# Side-chain changes in a minibinder against a Glutamicibacter NYN domain-containing protein

A serine in a helix of the target, offering both its hydroxyl and its backbone for hydrogen bonding, marked one end of the modelled binding site. The target was an NYN domain-containing protein from Glutamicibacter, possibly a single domain of it, and the binder was a helical minibinder of 86 residues. All structures and binding effects described here were computed, and none is an experimental finding.

Target sequence: MNTANRTLHLIDLENQLGTGCIKADEITKFMALYRDVTHMQETDHVIIAVSSSAGLLELAMAGTTPYRYLHKSGKDGADHELQNVMLLENIAERFDRIVLASGDGGFVDAVLALGQEGAYVTVVGRTGHISKRLQLVARSMIELPIYDIERLAA

Starting binder sequence: SITLEDVTNMWVKAAQMAVRQIKKFKKKHPGLAEELAKFYEKIQNIYSKKMDKAGEEGAPVEDLEVIAGEFSAKIEKKIDELKAKA

Here is the predicted structure of the unmutated complex.
Amino acid sequence: MNTANRTLHLIDLENQLGTGCIKADEITKFMALYRDVTHMQETDHVIIAVSSSAGLLELAMAGTTPYRYLHKSGKDGADHELQNVMLLENIAERFDRIVLASGDGGFVDAVLALGQEGAYVTVVGRTGHISKRLQLVARSMIELPIYDIERLAA
Amino acid sequence: SITLEDVTNMWVKAAQMAVRQIKKFKKKHPGLAEELAKFYEKIQNIYSKKMDKAGEEGAPVEDLEVIAGEFSAKIEKKIDELKAKA
């Protein structure tokens, strides 16, 4: 029986990096920043979604930690896979805190539903890239420090 | 029945198998590590395009599974071939 505060991270990797063309070294640097900013614990559960097969392979190359990976080809594929988790996997019953790493307004209905089910939902995104409607329905928000991904990769 | 997530896991496991073997070769067999890395880059590019095209066209998950299986098999075969050279 688990009575501890359990946290699930739902990460739309392409949204957070600001590009659909993602590389393993950029992923590694982003995850280090993300862990630091969100105070991610070793016991937290992590789901990472991508919308391209090449991006999934870059993710596999970047991570030696076995996270749960989701992939669906096509525009908004990662978005749809994460929404399926939020709406269909009873995560509000299984986790006290849910961290959604996406600023996309397409998540508004899912975030609202989780909040109504009692989950504490935090939204994470780059400064200026979090939908206002998403900000209004989330319990809290974390803005990532302004990063130039090209500067980090160089 | 197989799910999209099952196919995703097959895809990831194949990539990780290649990455781990490249790392194993690097210290004693850097030429084999380079050969595997070049093969991986070629094959992942081909199969990533096949997978995304099939997925965007609405192929059933079973067809996606075949693509992932072929990708995995080519990597396994190449690894075995290079290990025989080590």

The site comprised the target helix carrying that serine, Ser53, through to Met61, a strand from Arg68 to Lys72, and adjoining loops. The binder's first helix lay across the target's helix and strand, while its second ran from Met61 toward the loop at Ser73. Each candidate was made from the running best and compared with it. All changes were in the binder.

## The target helix around Leu57

With S48T, predicted affinity for the target rose sharply. Ser48, on the binder's second helix, had rested against the target's Ser53 and Ala54. Threonine kept both contacts and also reached Leu57, so its extra methyl group probably supplied useful nonpolar surface. The gain came even though the binder's Trp11 lost its packing and backbone hydrogen bond with Ser53, and its Gln44 drew back from Leu57. This candidate became the running best.

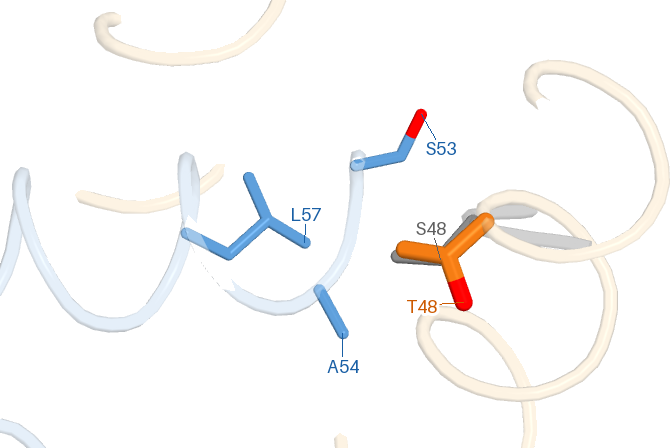
S48T beside the target's Ser53, Ala54 and Leu57, with the old side chain in gray, the new one in orange and target residues in blue. The close-ups each come from a single predicted structure, whose polar contacts are dashed; only those that persist from model to model count as bonds in the text.

Swapping in A15L left a much weaker predicted binder. Ala15, on the first helix, had only grazed the target's Leu57, and with leucine there the binder could not be placed reliably. The position may have had too little room for a larger side chain. Alanine was retained.

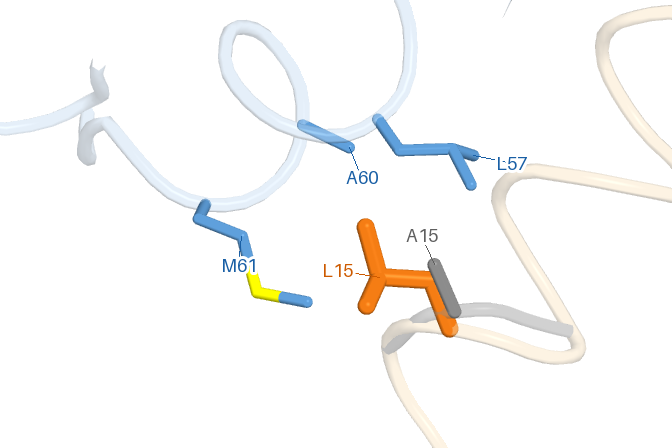
A15L, laid onto the earlier design's pose, with the target's Leu57, Ala60 and Met61.

Y40L/Q44M yielded a binder expected to grip the target more firmly than the running best. On the second helix, Tyr40 had lain against the target's Met61, which Leu40 hardly reached. Met44, however, met both Leu57 and Met61, where glutamine had only brushed Leu57. The binder's Gln16 also gained a hydrogen bond to the target's Ala60 backbone. A flexible, nonpolar methionine plausibly suited this hydrophobic patch, but neither change was tested alone. Both were carried forward.

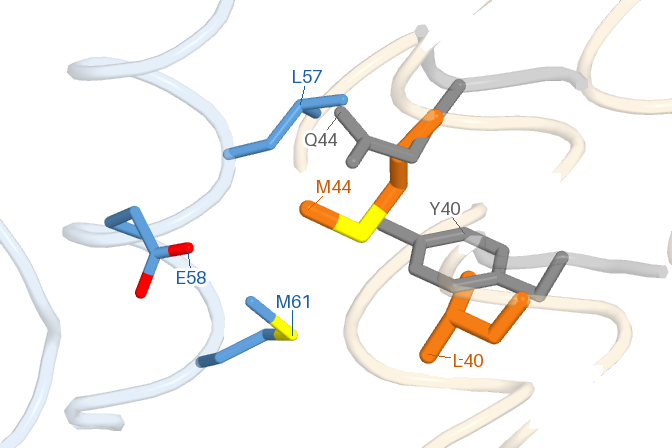
Y40L/Q44M with the target's Leu57, Glu58 and Met61.

## The serines and the Ala60 region

In the case of D52E, computed affinity fell steeply. Asp52, on the second helix, had nestled among the target's Ser52, Ser53 and Ser73, hydrogen bonding to the side chain and backbone of Ser53 and to Ser73. The candidate adopted a different pose, in which Glu52 formed a salt bridge with the target's Arg68. Since the charge was unchanged, the extra methylene probably made the side chain too long for the serine cluster. Aspartate stayed.

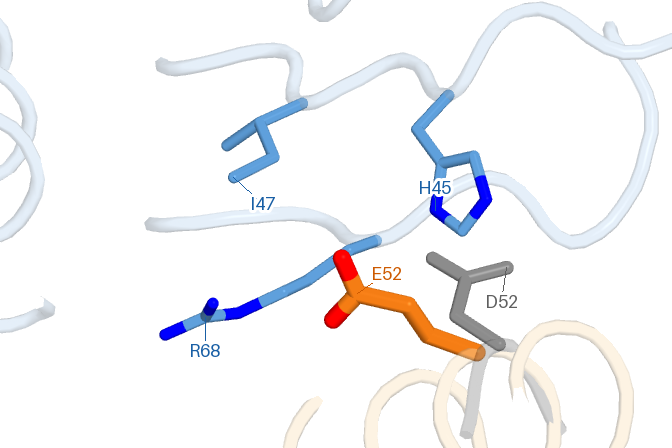
D52E, with the old binder laid onto the new pose, near the target's His45, Ile47 and Arg68.

Once Q16I was swapped in, the binder ended up far weaker in the model. Gln16, on the first helix, had both touched the target's Ala60 and hydrogen bonded to its backbone. Isoleucine cannot make that bond and scarcely reached Ala60. The binder's Trp11 regained contact with Ser53, evidently without compensating, and the change was dropped.

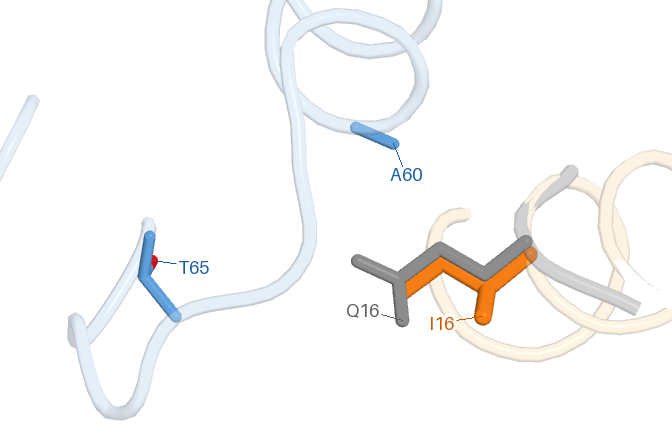
Q16I with the target's Ala60 and Thr65.

V12I gave a binder predicted to hold the target much less firmly. Val12, one turn earlier on the same helix, had fitted against the target's Leu56, Ala60 and Tyr69. Isoleucine kept Leu56 and Tyr69 but lost Ala60. The binder's Gln16 also lost its hydrogen bond, while Trp11 again touched Ser53. One added carbon may have been enough to nudge the helix away from Ala60, and valine was kept.

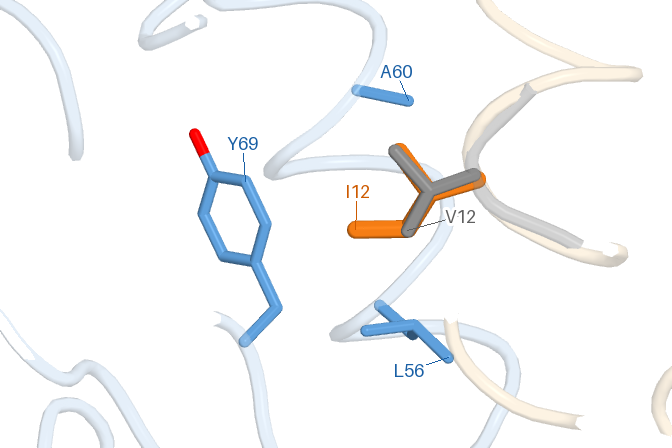
V12I with the target's Leu56, Ala60 and Tyr69.

With Q16M, expected affinity dropped markedly. Methionine preserved the binder's contact with the target's Ala60 but lacked the amide that had bonded to its backbone. Together with Q16I, this suggested that the hydrogen bond mattered and that nonpolar contact could not replace it. Gln16 remained.

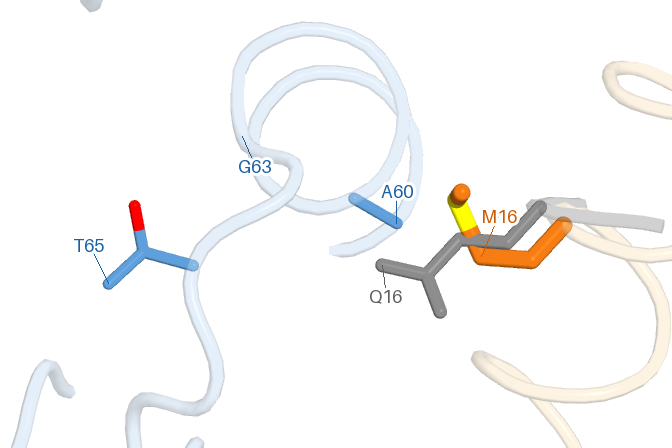
Q16M with the target's Ala60, Gly63 and Thr65.

## The strand from Arg68 to Lys72

Substituting E5D produced a much weaker binder, according to the prediction. Glu5, early in the first helix, had formed a salt bridge with the target's Arg68 while lying against Leu70. Aspartate kept the salt bridge but lost Leu70 and sat near the like-charged Glu81 of the target. The binder's Thr8 lost Leu70 as well. Negative charge alone therefore seemed insufficient without glutamate's length, and the change was discarded.

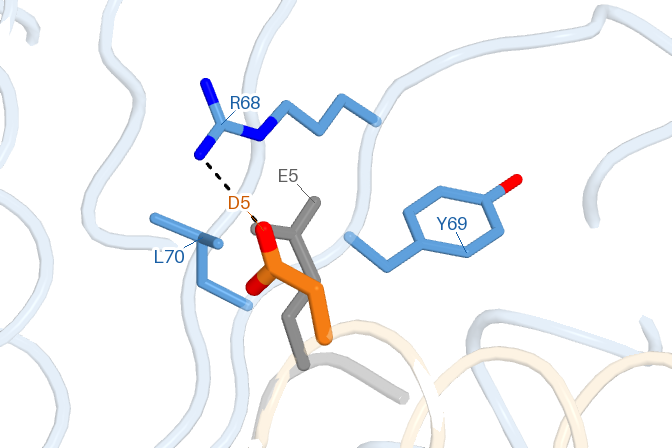
E5D with the target's Arg68, Tyr69 and Leu70.

E5K yielded a far looser predicted grip than that of the running best. No dependable pose emerged, so the contacts of lysine could not be assessed. Reversing the charge would have removed the salt bridge and could have brought repulsion from the target's Arg68. The binder kept Glu5.

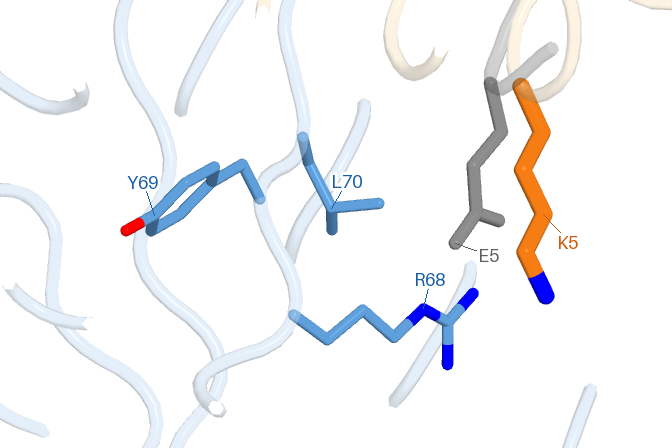
E5K with the target's Arg68, Tyr69 and Leu70.

In the case of L4F, modelled affinity decreased greatly. The binder's Leu4 had leaned on the target's Lys72, whose long hydrocarbon stem can partner an aliphatic group. Phenylalanine lost that contact and only skimmed His71. The rigid ring probably fitted this edge of the site poorly, and it was not adopted.

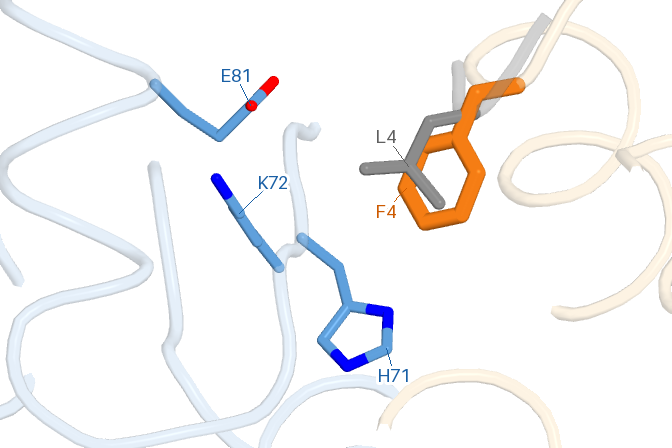
L4F with the target's His71, Lys72 and Glu81.

## Across the helix and strand

Swapping in Q16M/T48H left a far weaker predicted binder. Its position on the target was uncertain. The pair removed the Gln16 amide that had bonded to the target's Ala60, and put a bulky ring where Thr48 had met Ser53, Ala54 and Leu57. Q16M had already been very costly alone, so the effect of histidine could not be separated. Neither change was kept.

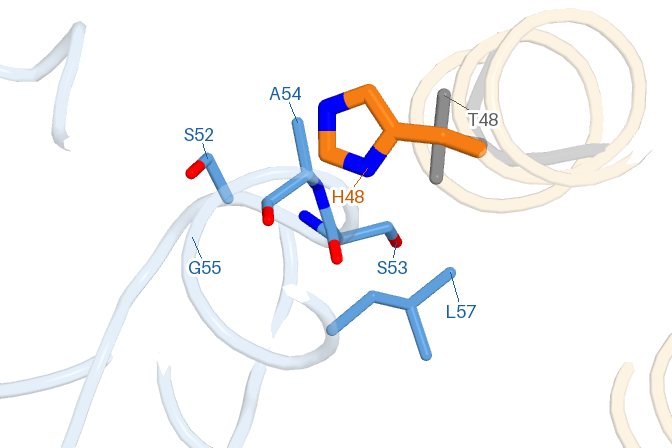
T48H, laid onto the earlier design's pose, with the target's Ser52, Ser53, Ala54, Gly55 and Leu57.

L4D/T8L gave a binder computed to grip much less firmly. The model could not settle on a trustworthy complex. Leu4 had touched the target's Lys72, and Thr8, a turn further along, had sat against Leu56, Tyr69 and Leu70. Added charge at the first position or added bulk at the second could have disturbed the fit along the strand. The pair was set aside.

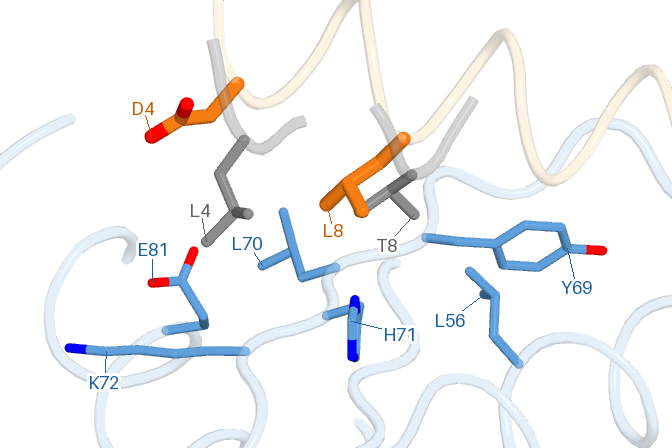
L4D/T8L with the target's Leu56, Tyr69, Leu70, His71, Lys72 and Glu81.

With F71E, predicted affinity declined heavily. Phe71 had reached from the binder's third helix to the target's Leu57, and the glutamate candidate had no credible pose. A carboxylate is a poor partner for leucine, and losing the ring may also have loosened the packing between the binder's own helices. Phenylalanine was retained.

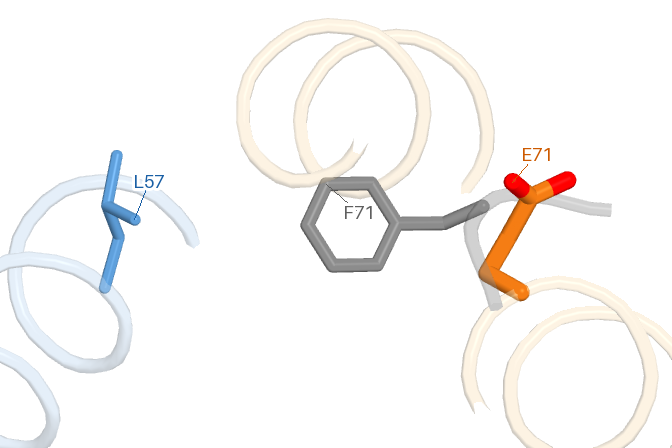
F71E with the target's Leu57.

Once L4Q/D52S was introduced, the binder was expected to be much weaker. No convincing placement was found. Glutamine made the binder's contact point with the target's Lys72 polar, and serine removed the carboxylate that had bonded to Ser53 and Ser73. Either could have contributed, and both were dropped.

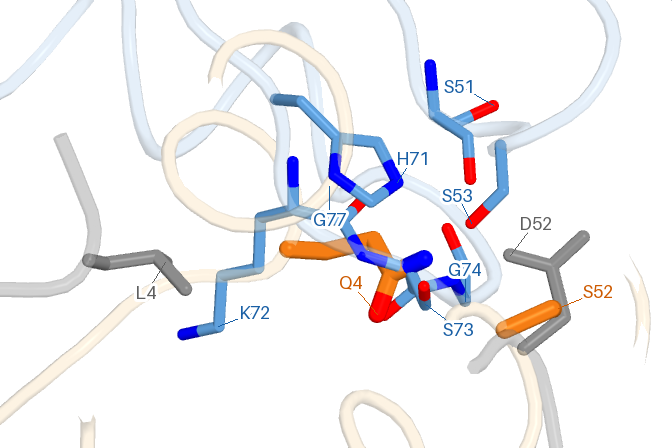
L4Q/D52S, laid onto the earlier design's pose, with target residues including Ser53, His71, Lys72 and Ser73.

T8N/Q16W yielded a binder with a far poorer modelled hold on the target. Its pose was again unreliable. Asparagine lacked the methyl group that Thr8 could offer the target's Leu56, Tyr69 and Leu70, while tryptophan replaced the amide beside Ala60 with a large ring. The loss could not be assigned to either change, and the running best stood.

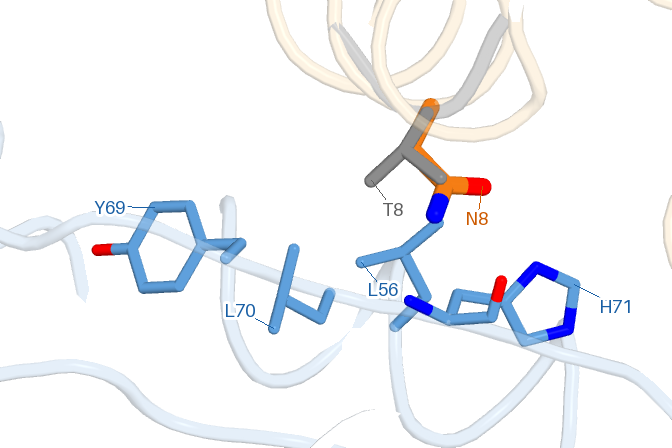
T8N, laid onto the earlier design's pose, with the target's Leu56, Tyr69, Leu70 and His71.

## The binder's first helix near Lys72 and Leu56

With L4D alone, predicted affinity decreased. Aspartate traded leucine's packing against the target's Lys72 for a salt bridge with it, but came close to the negative Glu81. The binder's Glu56 also lost contact with the target's Gly74. Repulsion and lost packing probably outweighed the new ion pair, so Leu4 stayed. The decline was milder than with L4D/T8L, which suggested that T8L had added a cost of its own there.

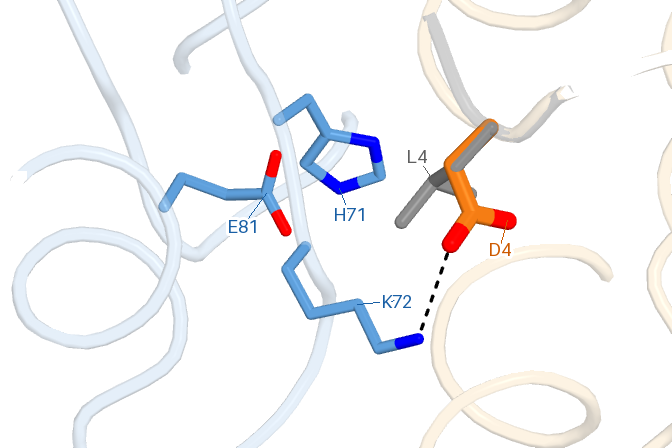
L4D with the target's His71, Lys72 and Glu81.

Swapping in W11L made a stronger predicted binder. In the running best, the binder's Trp11 had touched the target's Leu56 and Leu57, whereas leucine touched only Leu56. The contacts did not explain the gain. Tryptophan had given up its hydrogen bond to Ser53 with S48T, so a smaller nonpolar side chain may simply have been easier to accommodate. The change was carried forward.

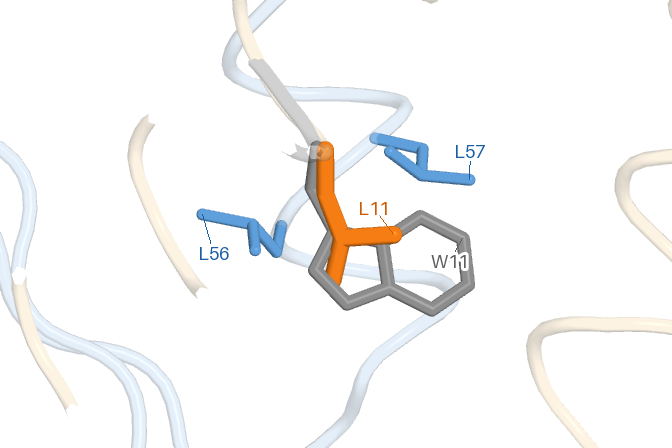
W11L with the target's Leu56 and Leu57.

## The complete interface

The best design overall carried W11L/Y40L/Q44M/S48T. It was predicted to bind far better than the starting binder, and its interface was modelled with confidence.

Final binder sequence: SITLEDVTNMLVKAAQMAVRQIKKFKKKHPGLAEELAKFLEKIMNIYTKKMDKAGEEGAPVEDLEVIAGEFSAKIEKKIDELKAKA

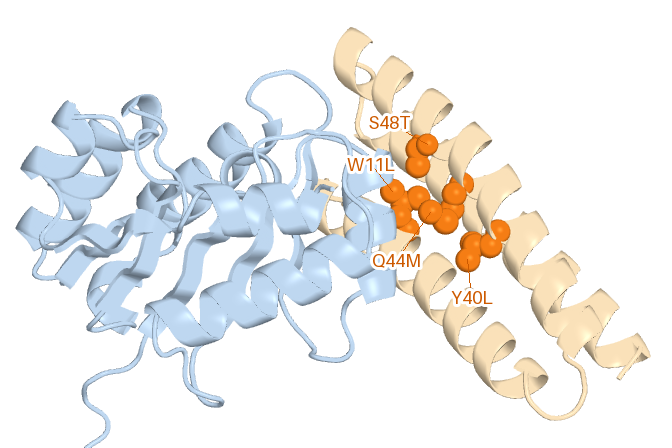
The whole final complex, with the target in pale blue, the binder in pale orange and the side chains that differed from the start as orange spheres.

The predictions favored closely fitted, largely nonpolar side chains over the target's Leu56, Leu57, Ala60 and Met61. In the binder, this meant Leu11 and Val12 against Leu56, a small Ala15, and Thr48 and Phe71 against Leu57. Met44, favored together with Leu40, spanned Leu57 and Met61. Along the target strand, the preferred residues were an aliphatic Leu4 against Lys72 and a compact Thr8 against Tyr69 and Leu70, although position 8 was only ever changed in pairs. The binder's Val19, Met51 and Glu56 also made contact but were never varied.

At the polar positions, the predictions favored both a particular chemistry and a particular reach. The binder's Asp52 offered a short carboxylate to the target's Ser53 and Ser73, Glu5 a longer one to Arg68, and Gln16 an amide to the Ala60 backbone. They disfavored added bulk at binder positions 4, 12 and 15, nonpolar replacements for Gln16, a positive charge facing Arg68, and acidic groups against Leu57 or close to Glu81. Even exchanging aspartate and glutamate carried a large predicted cost at both positions where it was tried.